The starting design is a nanobody modelled against a bacterial fluoroacetyl-CoA thioesterase, lying across a set of the enzyme's strands.

Target sequence: MLEKGLTCQSRTVVAADNTAAEMGSGDLPVFATPAMVALMENAAMRAVAAALPAGSTTVGAEMNVTHIKPSGAGAEITATAVLAEVEGRKLTFNVGARDAEGMIGEGVHIRYIVDREKFMSKVK

Starting nanobody: QVQLVESGGGSVQAGGSLRLSCAASGTTNSLDAMGWFRQAPGKEREGVAALSIFAKYTYYADSVKGRFTVSLDNAKNTVYLQMNSLKPEDTALYYCAATKNVSGWILLPSKYDYWGQGTQVTVSA

Residues are numbered sequentially along each chain, not by an antibody scheme. The binder's CDR2 loop covers the target's Val82, Asn94 and Met103, while CDR3 pairs backbone to backbone with the strand carrying the target's Gly5 and Thr7. CDR1 reaches the target's Gln9 and Thr80. Every structure and outcome here comes from computation, with no experiment behind it.

## Ala55 and Val102

What happens with glutamine in place of the binder's Ala55 and threonine in place of Val102? The alanine rests on the target's Asn94 and Val95, hydrogen-bonding to Asn94 through its backbone, and the valine touches the target's Thr7.

The modelled interaction gets far weaker than the starting design's, and no reliable pose emerges. Glutamine may be too large, but this candidate cannot separate the substitutions.

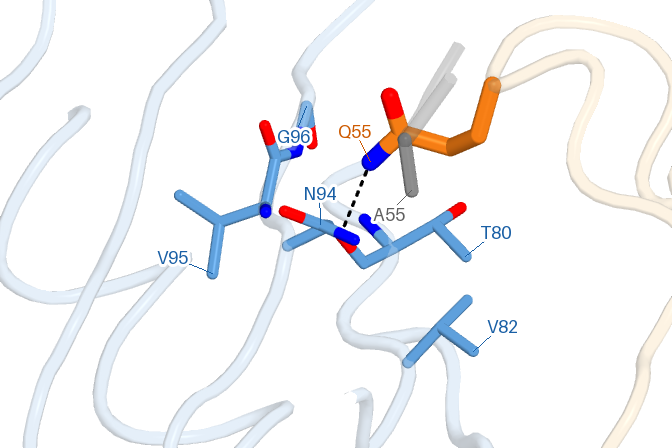
Gln55 replaces Ala55 near the target's Asn94 and Val95, with the old side chain gray, the new one orange and target residues blue. Dashes in these pictures mark polar contacts in a single prediction; some don't hold up in repeat predictions, and the text doesn't count them.

## Lys100

The binder's Lys100 hydrogen-bonds through its backbone to the target's Arg98. Does leucine in its place matter?

Predicted binding is essentially unchanged. Leucine keeps that bond and adds a backbone bond to the target's Gln9, suggesting the side chain contributes little. The starting design remains the running best.

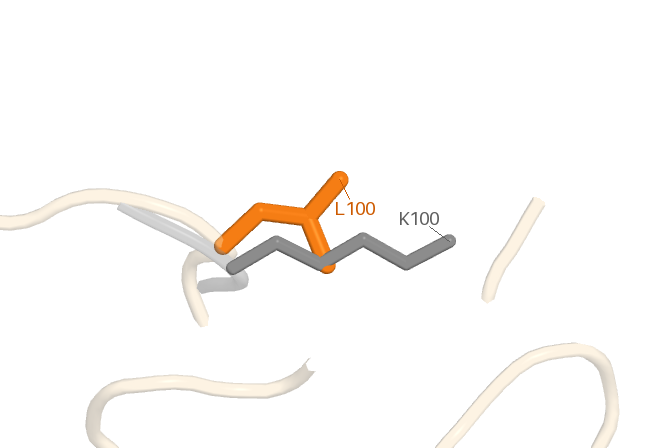
Leu100 replaces Lys100, with no target residue close enough to draw.

## Asp32

How does serine fare in place of the binder's Asp32, which lies against the target's Gln9 and hydrogen-bonds to it and to Thr80?

The predicted effect is negative. Serine still bonds to Gln9, and the binder's Val102 gains a backbone bond there, but the Thr80 bond and the packing disappear. Serine probably lacks the reach to bridge both partners.

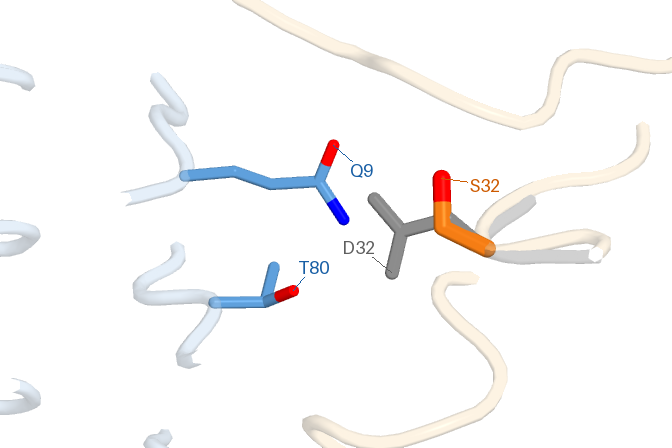
Ser32 replaces Asp32 beside the target's Gln9 and Thr80.

## Ala55

What about proline in place of the binder's Ala55, against the target's Asn94 and Val95?

This is predicted to destabilize the complex greatly. Proline also touches the target's Thr80, Val82 and Gly96, but the backbone bond to Asn94 goes, and the binder's Asn29, Phe54 and Lys56 lose contacts, although CDR3 gains some. Proline has no amide hydrogen to donate, and its ring may displace the loop.

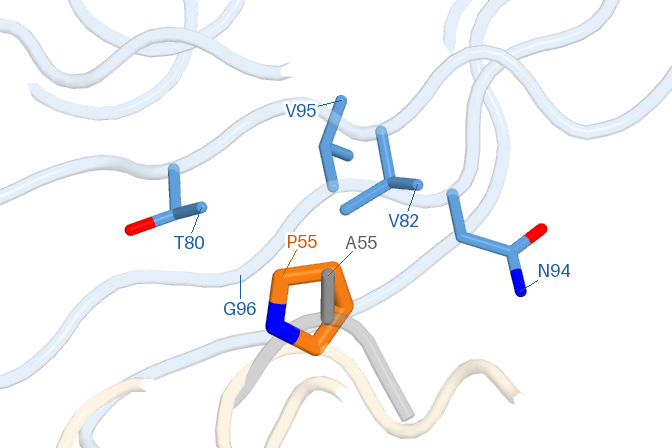
Pro55 replaces Ala55 among the target's Thr80, Val82, Asn94, Val95 and Gly96.

## Gly104

The binder's Gly104 pairs with the backbone of the target's Thr7. What does methionine in its place do?

Predicted binding is reduced. The backbone bond survives and methionine adds no contact, so the contacts do not explain the loss. Perhaps the loop needs glycine's flexibility.

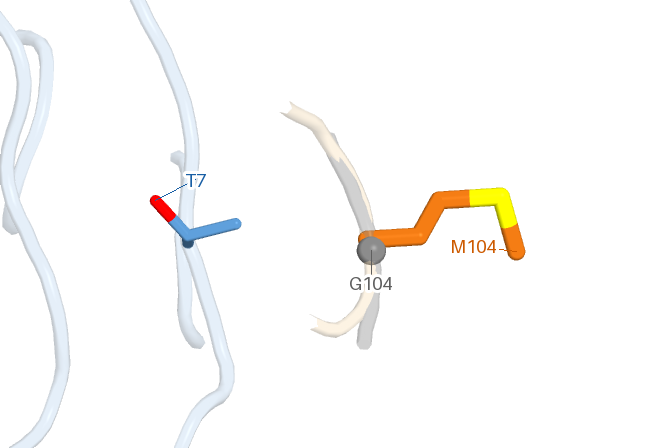
Met104 replaces Gly104 next to the target's Thr7.

## Ser30 and Asp32

What follows from threonine in place of the binder's Ser30 and tyrosine in place of Asp32? The serine only grazes the target's Arg98, while the aspartate bonds to Gln9 and Thr80.

The predicted effect is strongly negative, leaving no dependable pose. A bulky ring may disrupt aspartate's polar contacts, though threonine could share the blame.

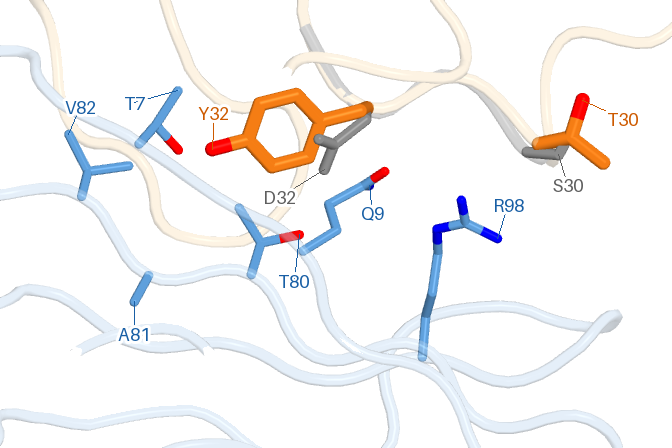
Thr30 and Tyr32, laid onto the earlier pose, appear near the target's Gln9, Thr80 and Arg98.

## Tyr57

The binder's Tyr57 lies over the target's Val82, Ala84 and Asn94. How does leucine do in its place?

The modelled interaction gets much weaker, and the binder cannot be placed with confidence. The patch is partly hydrophobic, but a branched side chain probably covers it less well than a flat ring.

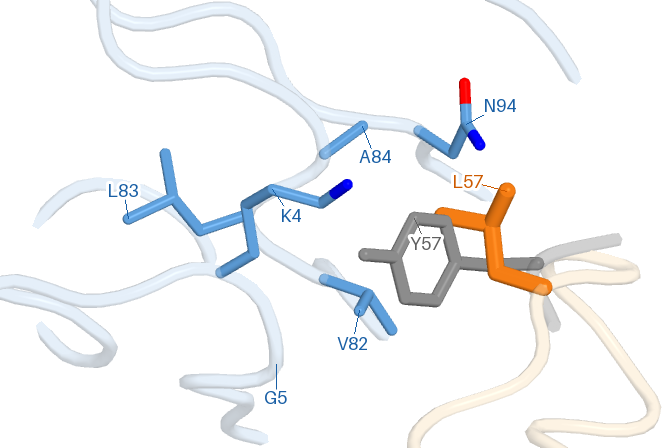
Leu57 replaces Tyr57 near the target's Val82, Ala84 and Asn94.

## Asp32 and Tyr57

Suppose the binder has tryptophan in place of Asp32, partner to the target's Gln9 and Thr80, and serine in place of Tyr57, which covers Val82, Ala84 and Asn94. What then?

Predicted binding is sharply reduced, with no trustworthy pose. Both positions have already proved sensitive alone, so either substitution could be responsible.

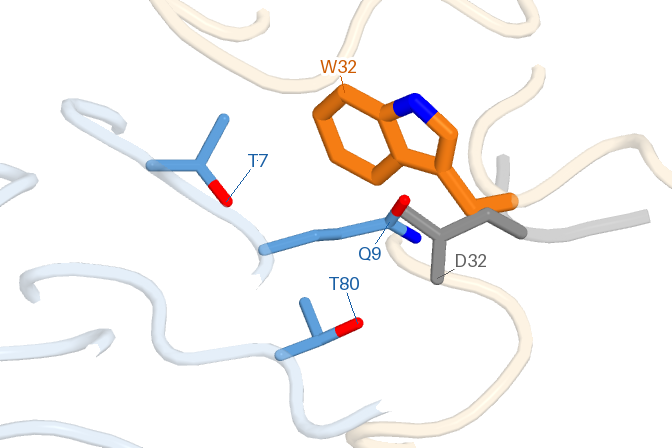
Trp32 replaces Asp32 beside the target's Thr7, Gln9 and Thr80.

## Ala55

What does arginine do in place of the binder's Ala55, which sits against the target's Asn94 and Val95?

It is predicted to destabilize the complex severely, and no convincing pose remains. Together with the glutamine and proline candidates, this suggests room for only a small side chain. The running best is still the starting design.

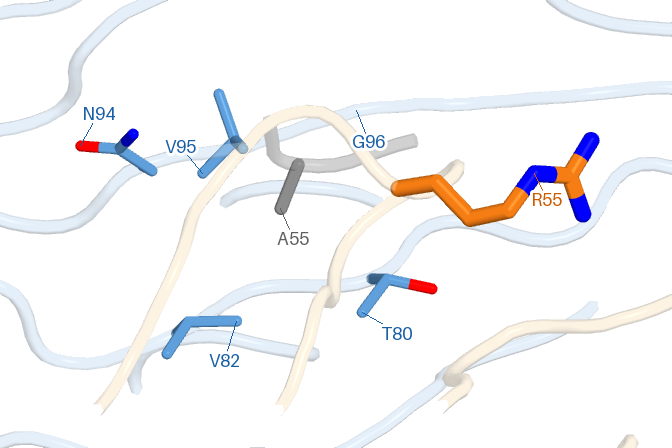
Arg55, laid onto the earlier pose, appears near the target's Val82, Asn94 and Val95.

## Phe54 and Ile106

The binder's Phe54 contacts the target's Arg98, Gly102 and Met103, and its Ile106 rests on the target's Gly5, pairing with that backbone. What comes of histidine in place of Phe54 and lysine in place of Ile106?

The modelled interaction gets far weaker and the pose is uncertain. Both substitutions make a hydrophobic contact more polar, a plausible cost that cannot be assigned to either.

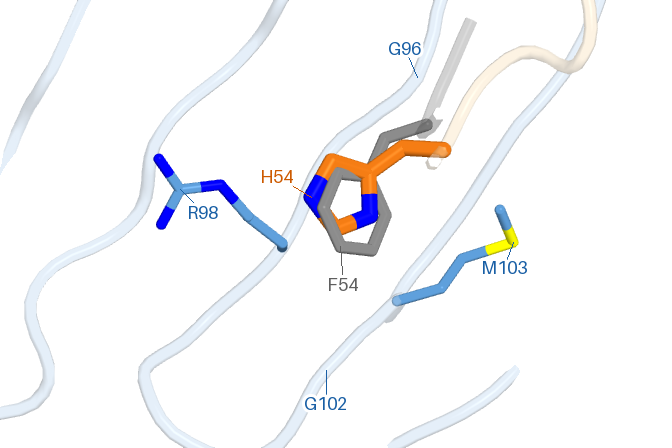
His54, laid onto the earlier pose, appears near the target's Arg98, Gly102 and Met103.

## Asn101 and Val102

What about aspartate in place of the binder's Asn101 and glycine in place of Val102? The asparagine touches the target's Gln9 and hydrogen-bonds to Arg11, and the valine meets Thr7.

The predicted effect is positive, and this candidate becomes the running best. Asp101 forms a salt bridge with Arg11 and Gly102 makes a backbone bond to Gln9, while the binder's Tyr59 leaves the target's Gly5. Charge pairing and a more pliable loop may both help; neither is isolated.

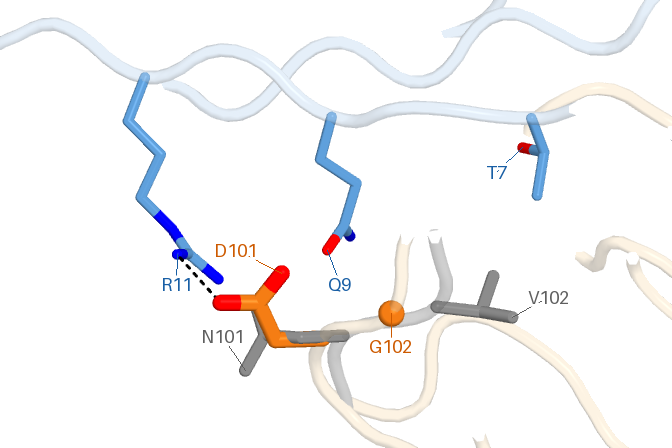
Asp101 and Gly102 replace Asn101 and Val102 beside the target's Thr7, Gln9 and Arg11.

## Ser103

The binder's Ser103 only brushes the target's Thr7, Cys8 and Gln9. What changes with aspartate in its place?

Predicted binding stays about level with the running best. Aspartate touches Cys8 and bonds to Gln9's backbone, and the binder's Trp105 reaches the target's Leu6, but the binder's Gly102 loses its Gln9 bond. Gains and losses seem to cancel, and Ser103 stays.

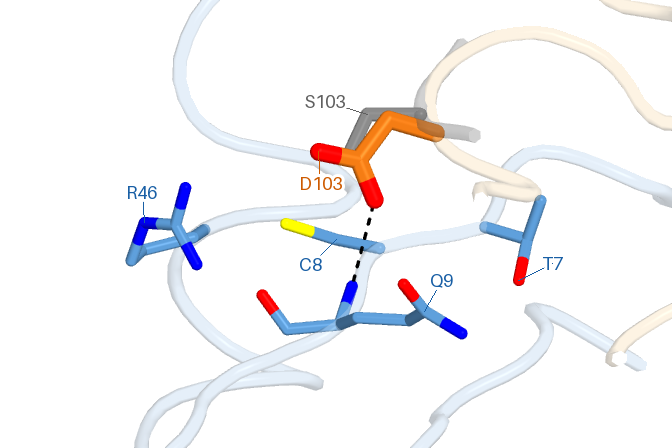
Asp103 replaces Ser103 near the target's Thr7, Cys8, Gln9 and Arg46.

## Trp105

How does histidine fare in place of the binder's Trp105, which rests on the target's Gly5 and hydrogen-bonds to Lys4's backbone?

It is predicted to stabilize the complex and joins Asp101 and Gly102 in the running best. Histidine keeps both interactions and also packs against the target's Glu3 and Leu6. The smaller ring probably fits this strand end more closely.

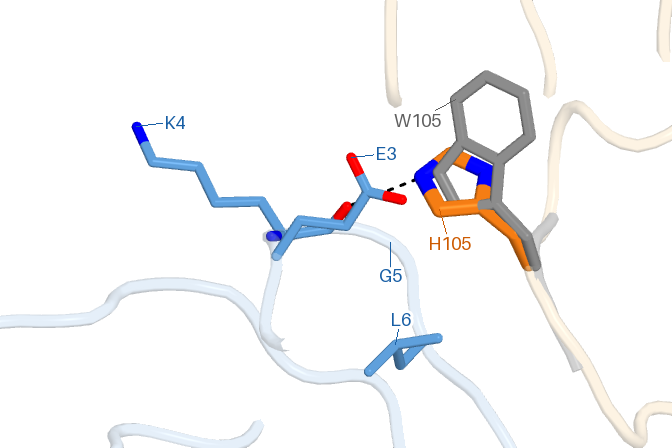
His105 replaces Trp105 beside the target's Glu3, Lys4, Gly5 and Leu6.

## Gly102 and His105

The binder's Gly102 bonds through its backbone to the target's Gln9, and His105 engages the target's Glu3 through Leu6. What happens with valine in place of Gly102 and aspartate in place of His105?

The modelled interaction gets weaker, so neither is kept. Valine retains the bond and packs on Gln9, but aspartate makes no lasting contact. Elsewhere, the binder's Asn29 and Ser30 gain contacts while Asp32 and Ala55 lose some. Losing the ring and placing a negative charge near Glu3 may be the cause, though valine could contribute.

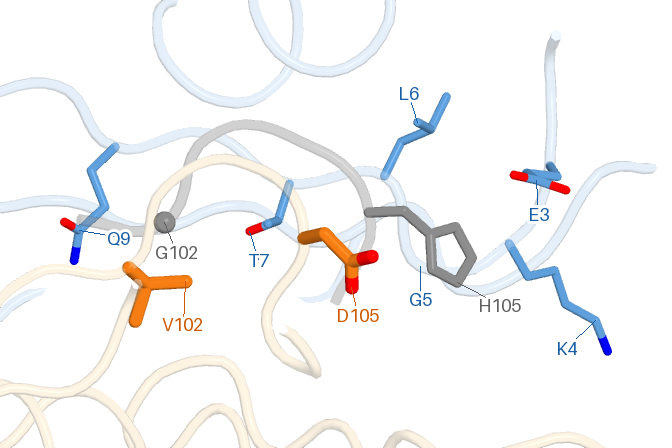
Val102 and Asp105 replace Gly102 and His105 along the target's Glu3 to Thr7 and Gln9.

## Phe54 and Lys100

What about tryptophan in place of the binder's Phe54 and leucine in place of Lys100? The phenylalanine lies on the target's Arg98, Gly102 and Met103, while the lysine now only skims Gln9, Arg11 and Arg98.

Predicted binding is about the same, and the running best stands. Tryptophan meets the same partners and leucine adds a backbone bond to Gln9, apparently without benefit.

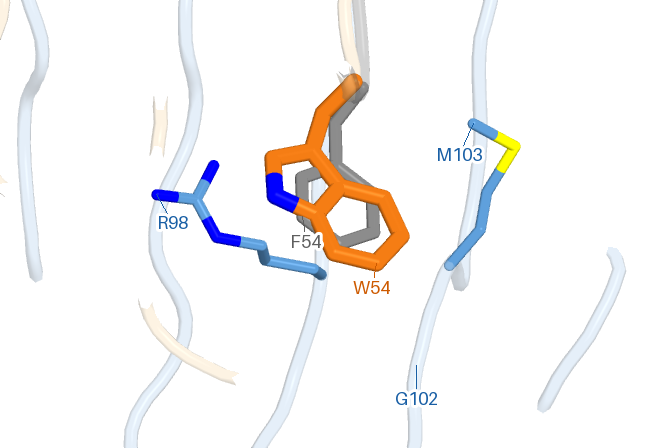
Trp54 replaces Phe54 against the target's Arg98, Gly102 and Met103.

## Tyr57

How does methionine do in place of the binder's Tyr57, over the target's Val82, Ala84 and Asn94?

The predicted effect is negative, so tyrosine stays. Methionine reaches the same residues, so the partners alone do not explain the loss. As with leucine, the missing flat ring is a likely reason.

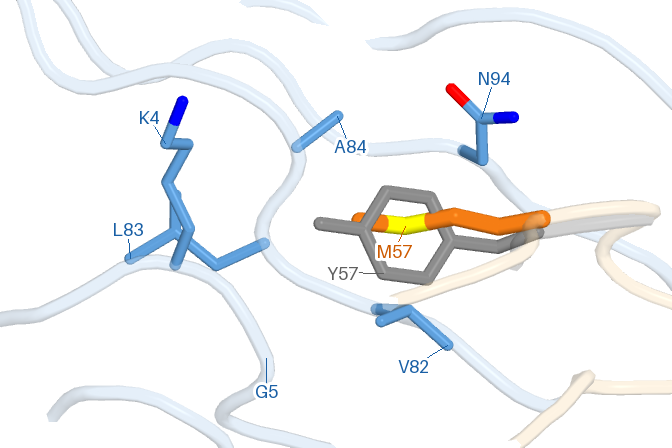
Met57 replaces Tyr57 near the target's Val82, Ala84 and Asn94.

## Phe54

Does tryptophan in place of the binder's Phe54, on the target's Arg98, Gly102 and Met103, matter by itself?

Predicted binding is essentially unchanged. The contacts are the same, suggesting either ring covers this patch adequately, and phenylalanine stays.

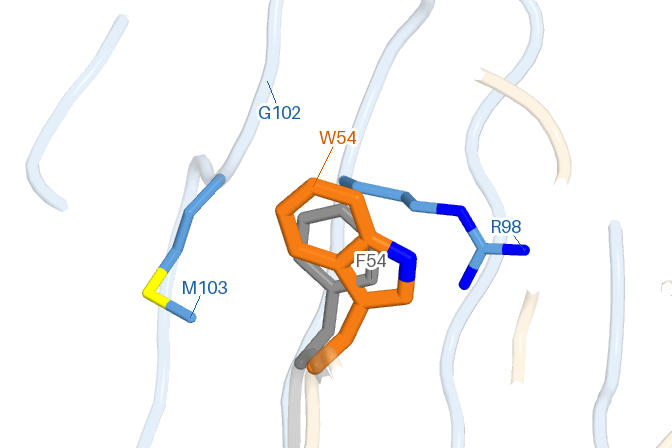
Trp54 replaces Phe54 beside the target's Arg98, Gly102 and Met103.

## What the predictions favor

The overall best carries Asp101, Gly102 and His105. Its predicted binding is far better than the starting design's, with a confidently modelled interface.

Its sequence: QVQLVESGGGSVQAGGSLRLSCAASGTTNSLDAMGWFRQAPGKEREGVAALSIFAKYTYYADSVKGRFTVSLDNAKNTVYLQMNSLKPEDTALYYCAATKDGSGHILLPSKYDYWGQGTQVTVSA

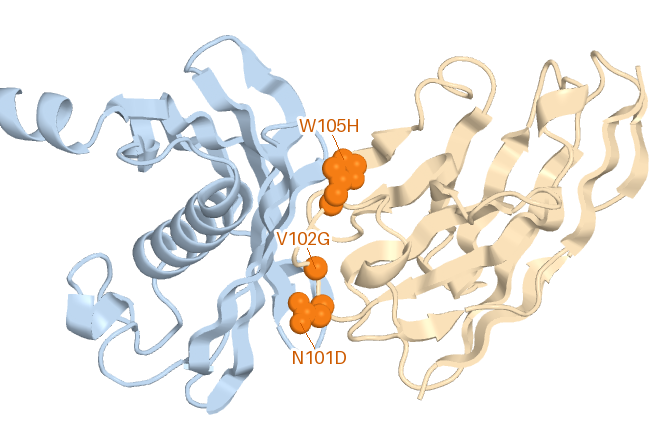
The final complex shows the target in pale blue, the binder in pale orange and the changed side chains as orange spheres.

In CDR2, the predictions favor phenylalanine or tryptophan at 54, alanine at 55 and tyrosine at 57. The binder's Lys56, never substituted, forms a salt bridge with the target's Glu106. In CDR1 they favor Asp32, which bonds to the target's Gln9 and Thr80 and, in the final model, pairs with Arg98.

In CDR3 they favor backbone bonds from Gly102, Gly104 and Ile106 to the target's Gln9, Thr7 and Gly5, with histidine's compact ring at 105. Asp101 helps in combination with Gly102, although its salt bridge to the target's Arg11 is not among the final model's contacts. Positions 100 and 103 tolerate the substitutions tried.

The predictions argue against proline or bulk at 55, non-aromatic side chains at 57, serine at 32 and methionine at 104. Large rings at 32, aspartate at 105 and more polar residues at 54 and 106 also look unfavorable, though that evidence comes only from paired substitutions.